# Fitting a minibinder to a Bacillus AAA domain protein

A phenylalanine stands out at one side of this binding site, on a helix, next to a histidine and an aspartate. It belongs to our target, an AAA domain-containing protein from Bacillus, and our binder is a helical miniprotein of 65 residues. All the structures and outcomes here are computer predictions, untested in the lab.

The target: MTQVILFRGKICTGKTTISNSVGAQLHIPVIHKDDLYDSIAEHITDHFIRNKICFDILFRLLESTLACNATVIIDFGYNHLDDVLKLKSWVEQRKGILTSISCTCSDESVWAHRLNERKTNPQPNQLITDLYELKKHYSTIDAVLLEDELQLDCIEDIHLLTKKVIHYIHKKKGK

The starting binder: SRQRRTLESYLFYYIKHGYTVDEAIELYKQGEVYSEAAYPLTPDEQAEFLEIALEYKAYKESLNQ

Folding the sequences together gives this model.
């Protein structure tokens, strides 16, 4: 059965490193959203247009991959459970299985610092609004995992994380 | 509800990427609001997105008074 292996989660949670490590060890191709997103950045500046294009390309590649009965690793955010469930259904309709891995980072202070940069001289009410908006965006992300989903913490050793993922992939494949 | 929290996250994802709340409402009127993974919203989700955007607009206006 064709497997689509998803590494999902917020930016800076190790998705790229772990997915590459797993892909190298299992000899499975890895598709990174950032490679698509950055490739069109010179020509398309609007984030939402670039984001839409990245997902359109992803679904075209997945359609072809599933038609060939090939397994693929994808490194895409998919931060909201409702989006993951739609992907799962879409893959299952095409006779595949979705193997989903949630990447997290327990060091929230480093993550918050990176988010708290770069607007010069915000006014006090603008700063409160910016923090409110950031909190609302991120407070609902990663609240709910897919049933039986593997969760990783990016502060752990990469070799241990890779072993966990490989065991999880084999367990899901054996069902 | 989880749906409401998810739709709040979508609105603030637009705002994070440089949209004003008024621009997000305009995208809604044009049927151009999508999830983070670029899935279209259902009519019920779109209606709730609009409610959230209008509440946030009122909140911002109260801070500027």
């Amino acid at each position: 059965m064709t497997q689509v292996i998803l590494f999902r989660g917020k930016i800076c949670t190790g998705k790229t490193t772990i997915s590459n490590s797993v892909g190298a060890q299992l000899h499975i191709p890895v598709i990174h959203k950032d490679d698509l997103y950055d490739s069109i950045a010179e020509h398309i500046t609007d984030h939402f247009i670039r984001n839409k294009i990245c997902f359109d390309i992803l679904f075209r590649l997945l359609e072809s991959t599933l038609a060939c009965n090939a397994t693929v690793i994808i490194d895409f955010g998919y931060n909201h459970l409702d989006d993951v469930l739609k992907l799962k259904s879409w893959v299952e309709q095409r006779k595949g299985i979705l193997t989903s891995i949630s990447c997290t980072c327990s060091d929230e202070s480093v993550w918050a610092h990176r988010l708290n940069e770069r607007k010069t001289n915000p006014q006090p009410n603008q700063l409160i609004t910016d923090l409110y908006e950031l909190k609302k965006h991120y407070s609902t992300i990663d609240a709910v995992l897919l049933e039986d989903e593997l969760q990783l913490d990016c502060i752990e050793d990469i070799h241990l994380l890779t072993k966990k993922v490989i065991h999880y992939i084999h367990k899901k494949k054996g069902k | 509800s989880r749906q409401r929290r998810t739709l709040e996250s979508y609105l603030f994802y637009y705002i994070k990427h440089g949209y004003t709340v008024d621009e997000a409402i305009e995208l809604y009127k044009q049927g151009e609001v999508y999830s983070e993974a670029a899935y279209p919203l259902t009519p019920d989700e779109q209606a709730e997105f609009l409610e959230i955007a209008l509440e946030y607009k009122a909140y911002k206006e109260s801070l500027n008074q």

That phenylalanine is Phe48. Together with the target's Asp46, His47, His80 and His137, it faces the binder's first helix and the turn after it. A binder loop, from Ser35 to Tyr39, lies across a second patch, made of the target's Phe55, Phe59, Tyr78, Asp83 and Lys86. Each variant is built on the best design so far and compared with it.

## The first helix and the loop

We begin with R5K, E36D and Y39H. The binder's Arg5 rests on the target's Thr140, Glu36 hydrogen-bonds to Asn51 and Asn79, and Tyr39 sits among Phe59, Tyr78, Asp83 and Lys86. Following these mutations, the target is predicted to be bound about as well as before, so the starting design stays. Lys5 only grazes Thr140, and the shorter Asp36 loses Asn79. His39 keeps Phe59 and a hydrogen bond to Tyr78, suggesting that another polar ring can do this job.

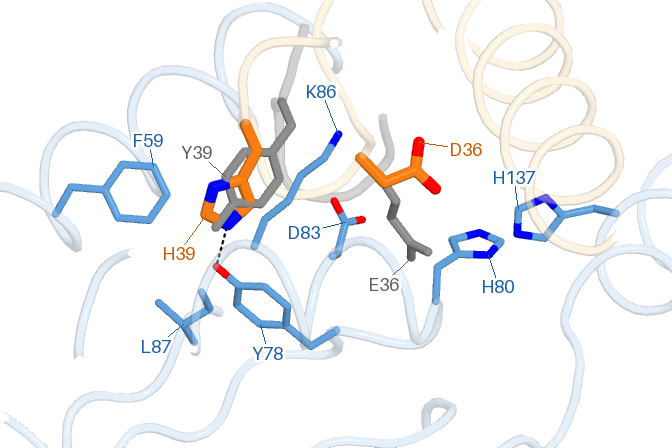
Y39H and E36D, with old side chains in gray, new ones in orange, and target residues including Phe59, Tyr78 and His80 in blue. These views use one predicted model apiece and draw its polar contacts as dashes; a bond that most other predictions lack is treated as absent in the text.

Next come R2A and L63Q. Arg2, at the start of the first helix, forms a salt bridge with the target's Asp82, while Leu63 has no lasting contact. The variant shows essentially unchanged predicted binding and is set aside. Neither new residue engages the target. The lost bridge may be worth little, or a new one between the binder's Lys60 and the target's Asp130 may compensate.

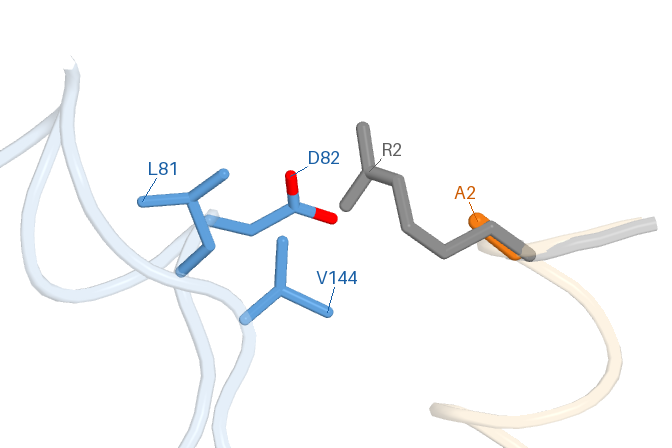
R2A beside the target's Leu81, Asp82 and Val144.

R5K returns with S9Y, which replaces a serine hydrogen-bonded to the target's His80 and His137. With this pair, modelled affinity holds about steady, and neither is kept. The binder shifts, Tyr9 settles against the target's Tyr138 and Ile141, and Lys5 brushes Thr140 and Ile141. Nonpolar contact seems to make up for the lost hydrogen bonds.

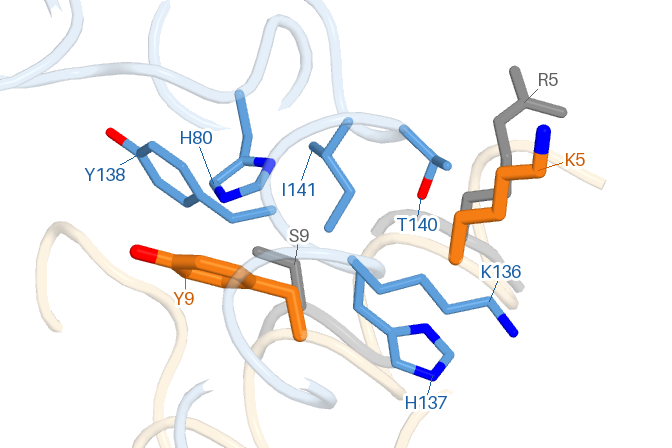
S9Y and R5K near the target's His80, His137, Tyr138, Thr140 and Ile141.

F12H alters a ring lying against the target's Glu133, Lys136 and His137, and L63M changes a position with no partner. What they do, basically, is leave predicted binding as it was, so we move on without them. His12 retains Lys136 and His137, and Met63 stays unengaged. This fairly polar surface apparently accepts either ring.

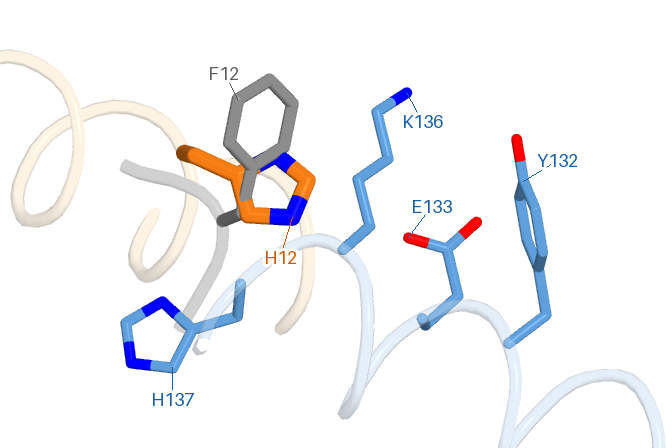
F12H with the target's Glu133, Lys136 and His137.

Y10F takes the hydroxyl off a ring touching the target's His80, and A38V enlarges a loop residue tucked against Lys52 and Phe55. After these mutations, the target is expected to be bound less well, and both are dropped. Phe10 still meets His80 and Val38 adds Asn51, but the binder's Tyr39 loses Phe59 and Tyr78. The branched valine may push the loop out of place, though the pair is not tested separately.

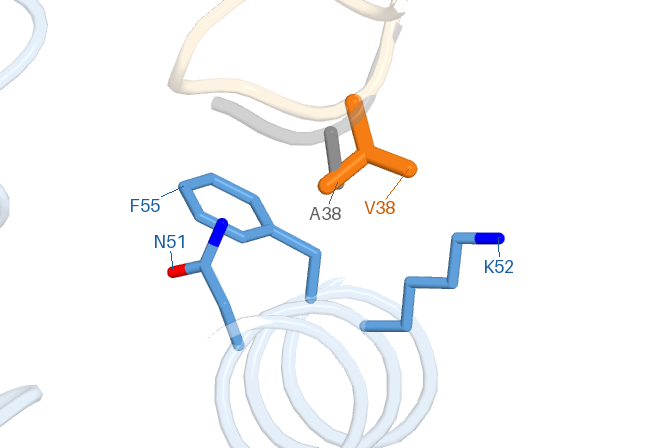
A38V against the target's Asn51, Lys52 and Phe55.

S35N changes only the loop serine that hydrogen-bonds to the target's Asp83. This variant shows poorer predicted binding and is discarded. No reliable placement of the binder emerges, so there are no new contacts to inspect. Asparagine can also donate hydrogen bonds, which suggests that serine's short reach and small size matter here.

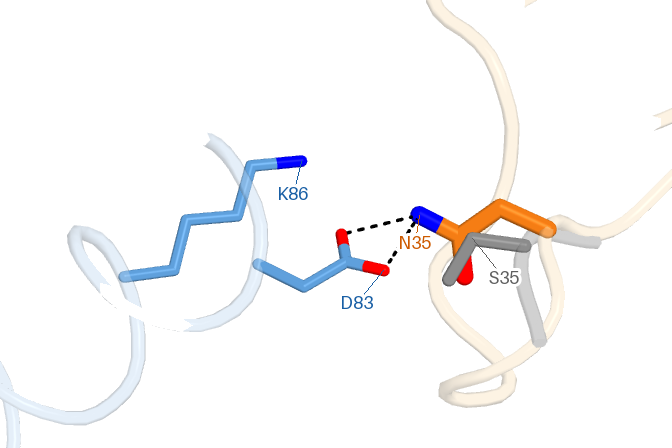
S35N near the target's Asp83 and Lys86.

## Along the first helix and behind it

R2Q, Y13E and P40L come together. Arg2 pairs with the target's Asp82, and Pro40 just reaches Lys86. Tyr13 hydrogen-bonds to His47 and also lies against Phe48 and His137. Computed affinity falls sharply, and the trio is abandoned. The binder's position becomes uncertain. A carboxylate beside Phe48 could be costly, as could a loop loosened by losing proline, but we cannot separate these effects.

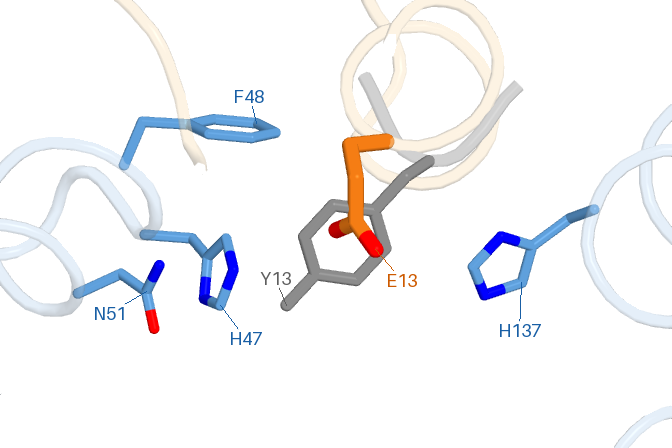
Y13E, laid onto the earlier design's pose, with the target's His47, Phe48 and His137.

I15V shortens a first-helix side chain that touches the target's Glu133. Its net effect is to leave predicted binding about where it was, and isoleucine stays. Val15 makes only glancing contact with the target's Asp130, so the extra carbon probably contributes little in this design.

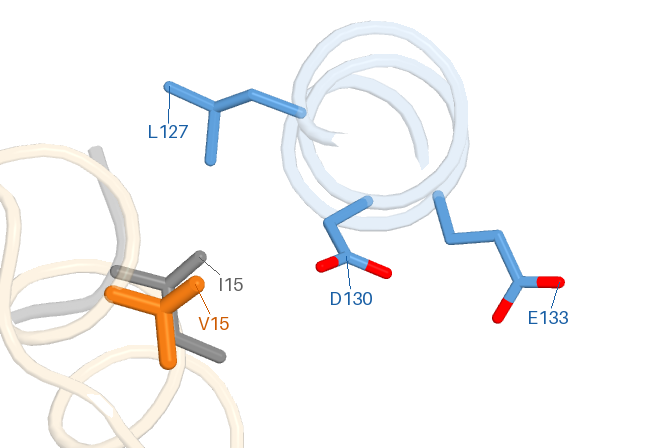
I15V near the target's Leu127, Asp130 and Glu133.

K16D reverses the charge of the next residue, which hydrogen-bonds to the target's Tyr138. Following this mutation, the target is predicted to be bound far more weakly, and lysine is retained. The complex has no dependable arrangement. Aspartate lacks lysine's reach and its hydrogen-bond donor, and the target's nearby Asp130 and Glu133 may repel it.

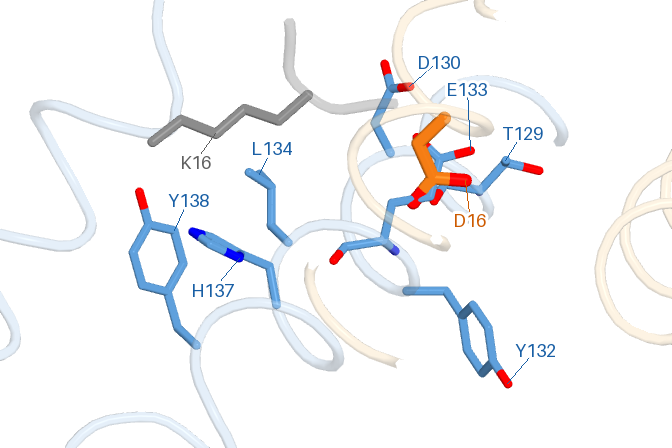
K16D, laid onto the earlier design's pose, among the target's Asp130, Glu133 and Tyr138.

A24V changes a residue in the second helix that has no regular contact with the target. The variant shows better predicted binding and becomes the best design so far. Val24 does not engage the target either, so contacts don't explain the gain. It may fill out the binder's own core.

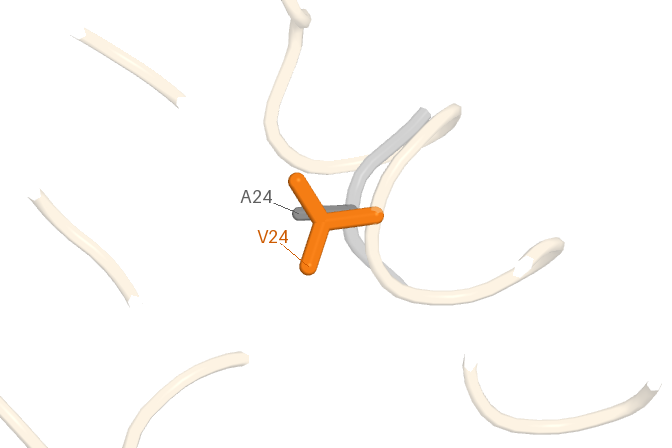
A24V, with no target residue close enough to be drawn.

## Around the target's Phe48

With Val24 in place, we try R5A and Y19D. Arg5 now only skims the target's Thr140, while Tyr19, just past the first helix, hydrogen-bonds to Asp46 and leans on Phe48. Modelled affinity falls, and neither is kept. Ala5 touches Thr140, but Asp19 leaves the interface and the binder's His17 loses Phe48. An acid is plausibly a poor neighbour for the target's Asp46, although R5A may contribute.

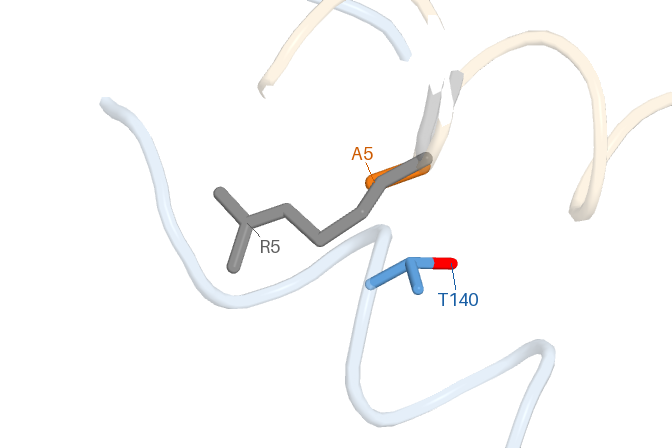
R5A beside the target's Thr140.

Y19W and Y39V replace tyrosines on both patches: the one bridging the target's Asp46 and Phe48, and the one lodged by Phe59 and Tyr78. What they do is reduce predicted binding, so both tyrosines stay. Trp19 keeps Phe48 without the bond to Asp46, and Val39 touches only Lys86. Unlike the earlier histidine, valine seems too short to span this patch, though either mutation could be responsible.

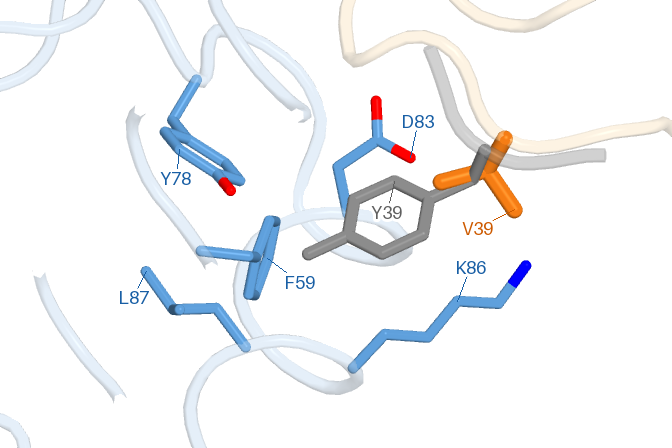
Y39V with the target's Phe59, Tyr78, Asp83, Lys86 and Leu87.

Y13A and H17Y sit one helical turn apart. Both old residues touch the target's His47 and Phe48, and Tyr13 also hydrogen-bonds to His47 and reaches His137. After this exchange, the target is predicted to be bound better, and both mutations are carried forward. Ala13 keeps contact with Phe48, while Tyr17 covers His47 and Phe48. The small residue may make room for the larger ring, but only the pair is tested. Tyr13 is evidently dispensable, so the earlier Y13E variant may have suffered from its charge or its companion mutations.

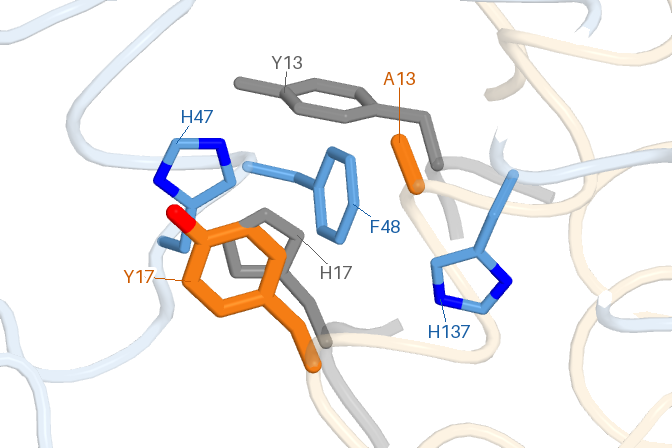
Y13A and H17Y facing the target's His47, Phe48 and His137.

Y10T removes the ring beside the target's His80, and Y19V removes the one serving Asp46 and Phe48. The variant shows about the same predicted binding and is not adopted. Thr10 loses touch with the target and Val19 scarcely reaches Phe48. The contacts don't explain why these losses cost so little.

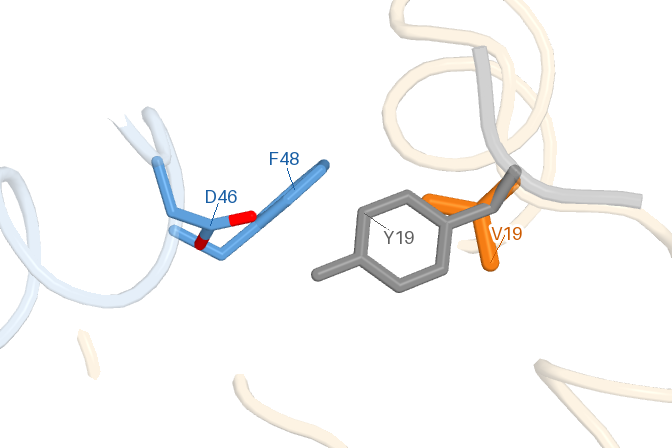
Y19V near the target's Asp46 and Phe48.

## The supporting helices and the contact loops

Y28L in the second helix joins P43D and S62K in the third, all at positions without a stable target contact. Through these mutations, computed affinity rises, giving a new best design so far. None of the new residues engages the target, though the binder's Lys16 now meets the target's Pro122. An effect on the binder's fold is possible, but the contacts offer no clear cause.

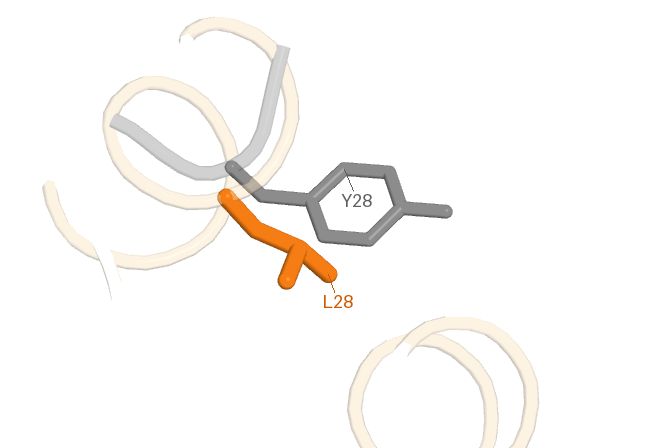
Y28L, with no target residue near enough to show.

K16G, E36A and A37L come next. Besides Lys16's contact with Pro122, Glu36 bonds to the target's Asn51 and Asn79, and Ala37 nestles against Phe55 and Tyr78 with its backbone bonded to Asp83. What these mutations do is cut predicted binding drastically, and they are dropped. No trustworthy complex results. Glycine may weaken the helix, Ala36 cannot make side-chain hydrogen bonds, and leucine may not fit, so the blame cannot be assigned.

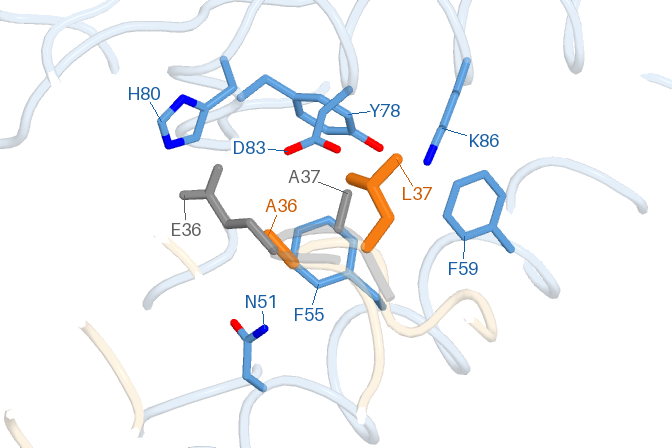
E36A and A37L among the target's Asn51, Phe55, Tyr78, His80 and Asp83.

Q46K and A53L alter third-helix residues that make no persistent contact with the target. Following them, the target is expected to be bound better, and both are kept. Neither joins the interface, and Lys16 loses Pro122, so contacts again leave the gain unexplained. Leucine might help hold the binder's helices together.

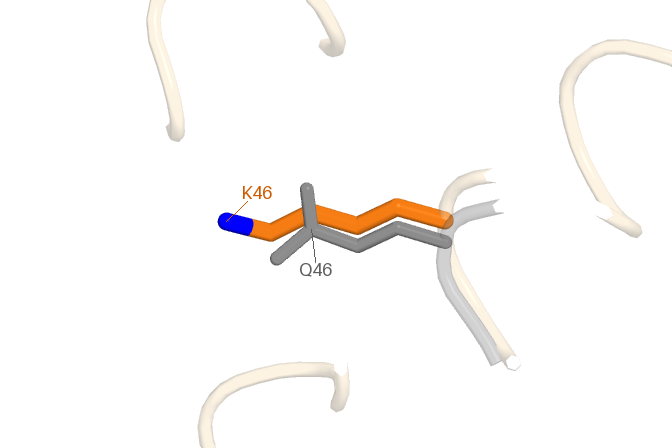
Q46K, with no target residue within drawing range.

Y14M, S35K and Y56H replace a ring on the target's Phe48, the serine bonded to Asp83, and a tyrosine that currently has no partner. This variant shows much poorer predicted binding and is set aside. The binder shifts: Met14 touches His47 and Phe48, but Ala13 and Tyr17 lose Phe48, and Tyr39 loses Phe59. His56 remains unengaged. Lys35 ends up near the target's like-charged Lys86, a likely contributor given that asparagine alone at this position also weakens predicted binding.

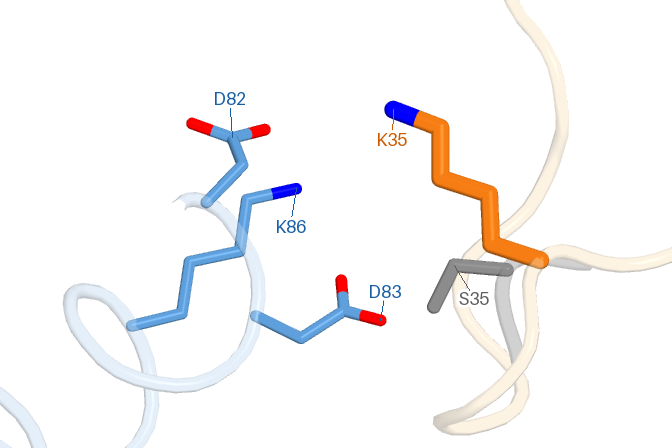
S35K beside the target's Asp82, Asp83 and Lys86.

Y19I replaces just the tyrosine that bonds to the target's Asp46 and rests on Phe48. Modelled affinity falls, and tyrosine stays. Ile19 loses the hydrogen bond and only brushes Phe48. That suggests the tyrosine is useful, but the similar valine was tolerated alongside Y10T in an earlier design, so its value may depend on context.

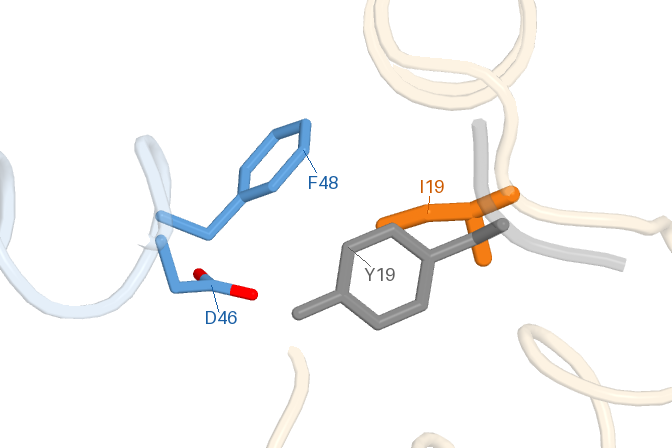
Y19I with the target's Asp46 and Phe48.

## What the target wants

The best design overall carries Y13A, H17Y, A24V, Y28L, P43D, Q46K, A53L and S62K. It is predicted to bind far better than the start, with a confidently modelled interface.

The final binder: SRQRRTLESYLFAYIKYGYTVDEVIELLKQGEVYSEAAYPLTDDEKAEFLEILLEYKAYKEKLNQ

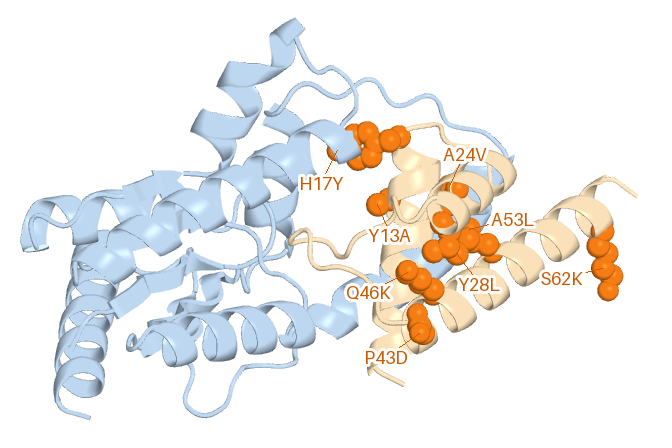
The whole final complex, with the target pale blue, the binder pale orange, and side chains that differ from the start as orange spheres.

Around the target's Phe48, the predictions favor a small Ala13 paired with an aromatic Tyr17, flanked by Tyr14 and Tyr19. Tyrosine is the safest choice at binder position 19, where it also reaches the target's Asp46. Lysine is favored at position 16, even though it has no lasting contact in the final model.

In the loop, they favor serine at binder position 35 for the target's Asp83, and a polar ring, tyrosine or histidine, at 39 for Phe59 and Tyr78. Between those, variants that keep an acid at 36 and alanines at 37 and 38 fare best, although these positions are only changed in combination.

Binder positions 2, 5, 9, 10, 12 and 15 look more forgiving, and several predicted gains come from outside the interface, some with larger nonpolar residues in the supporting helices. The clearest things to avoid are an acid at position 16 and a larger residue at 35. With less certainty, the predictions also argue against acids at 13 and 19, bulk at 37 and 38, and a short side chain at 39.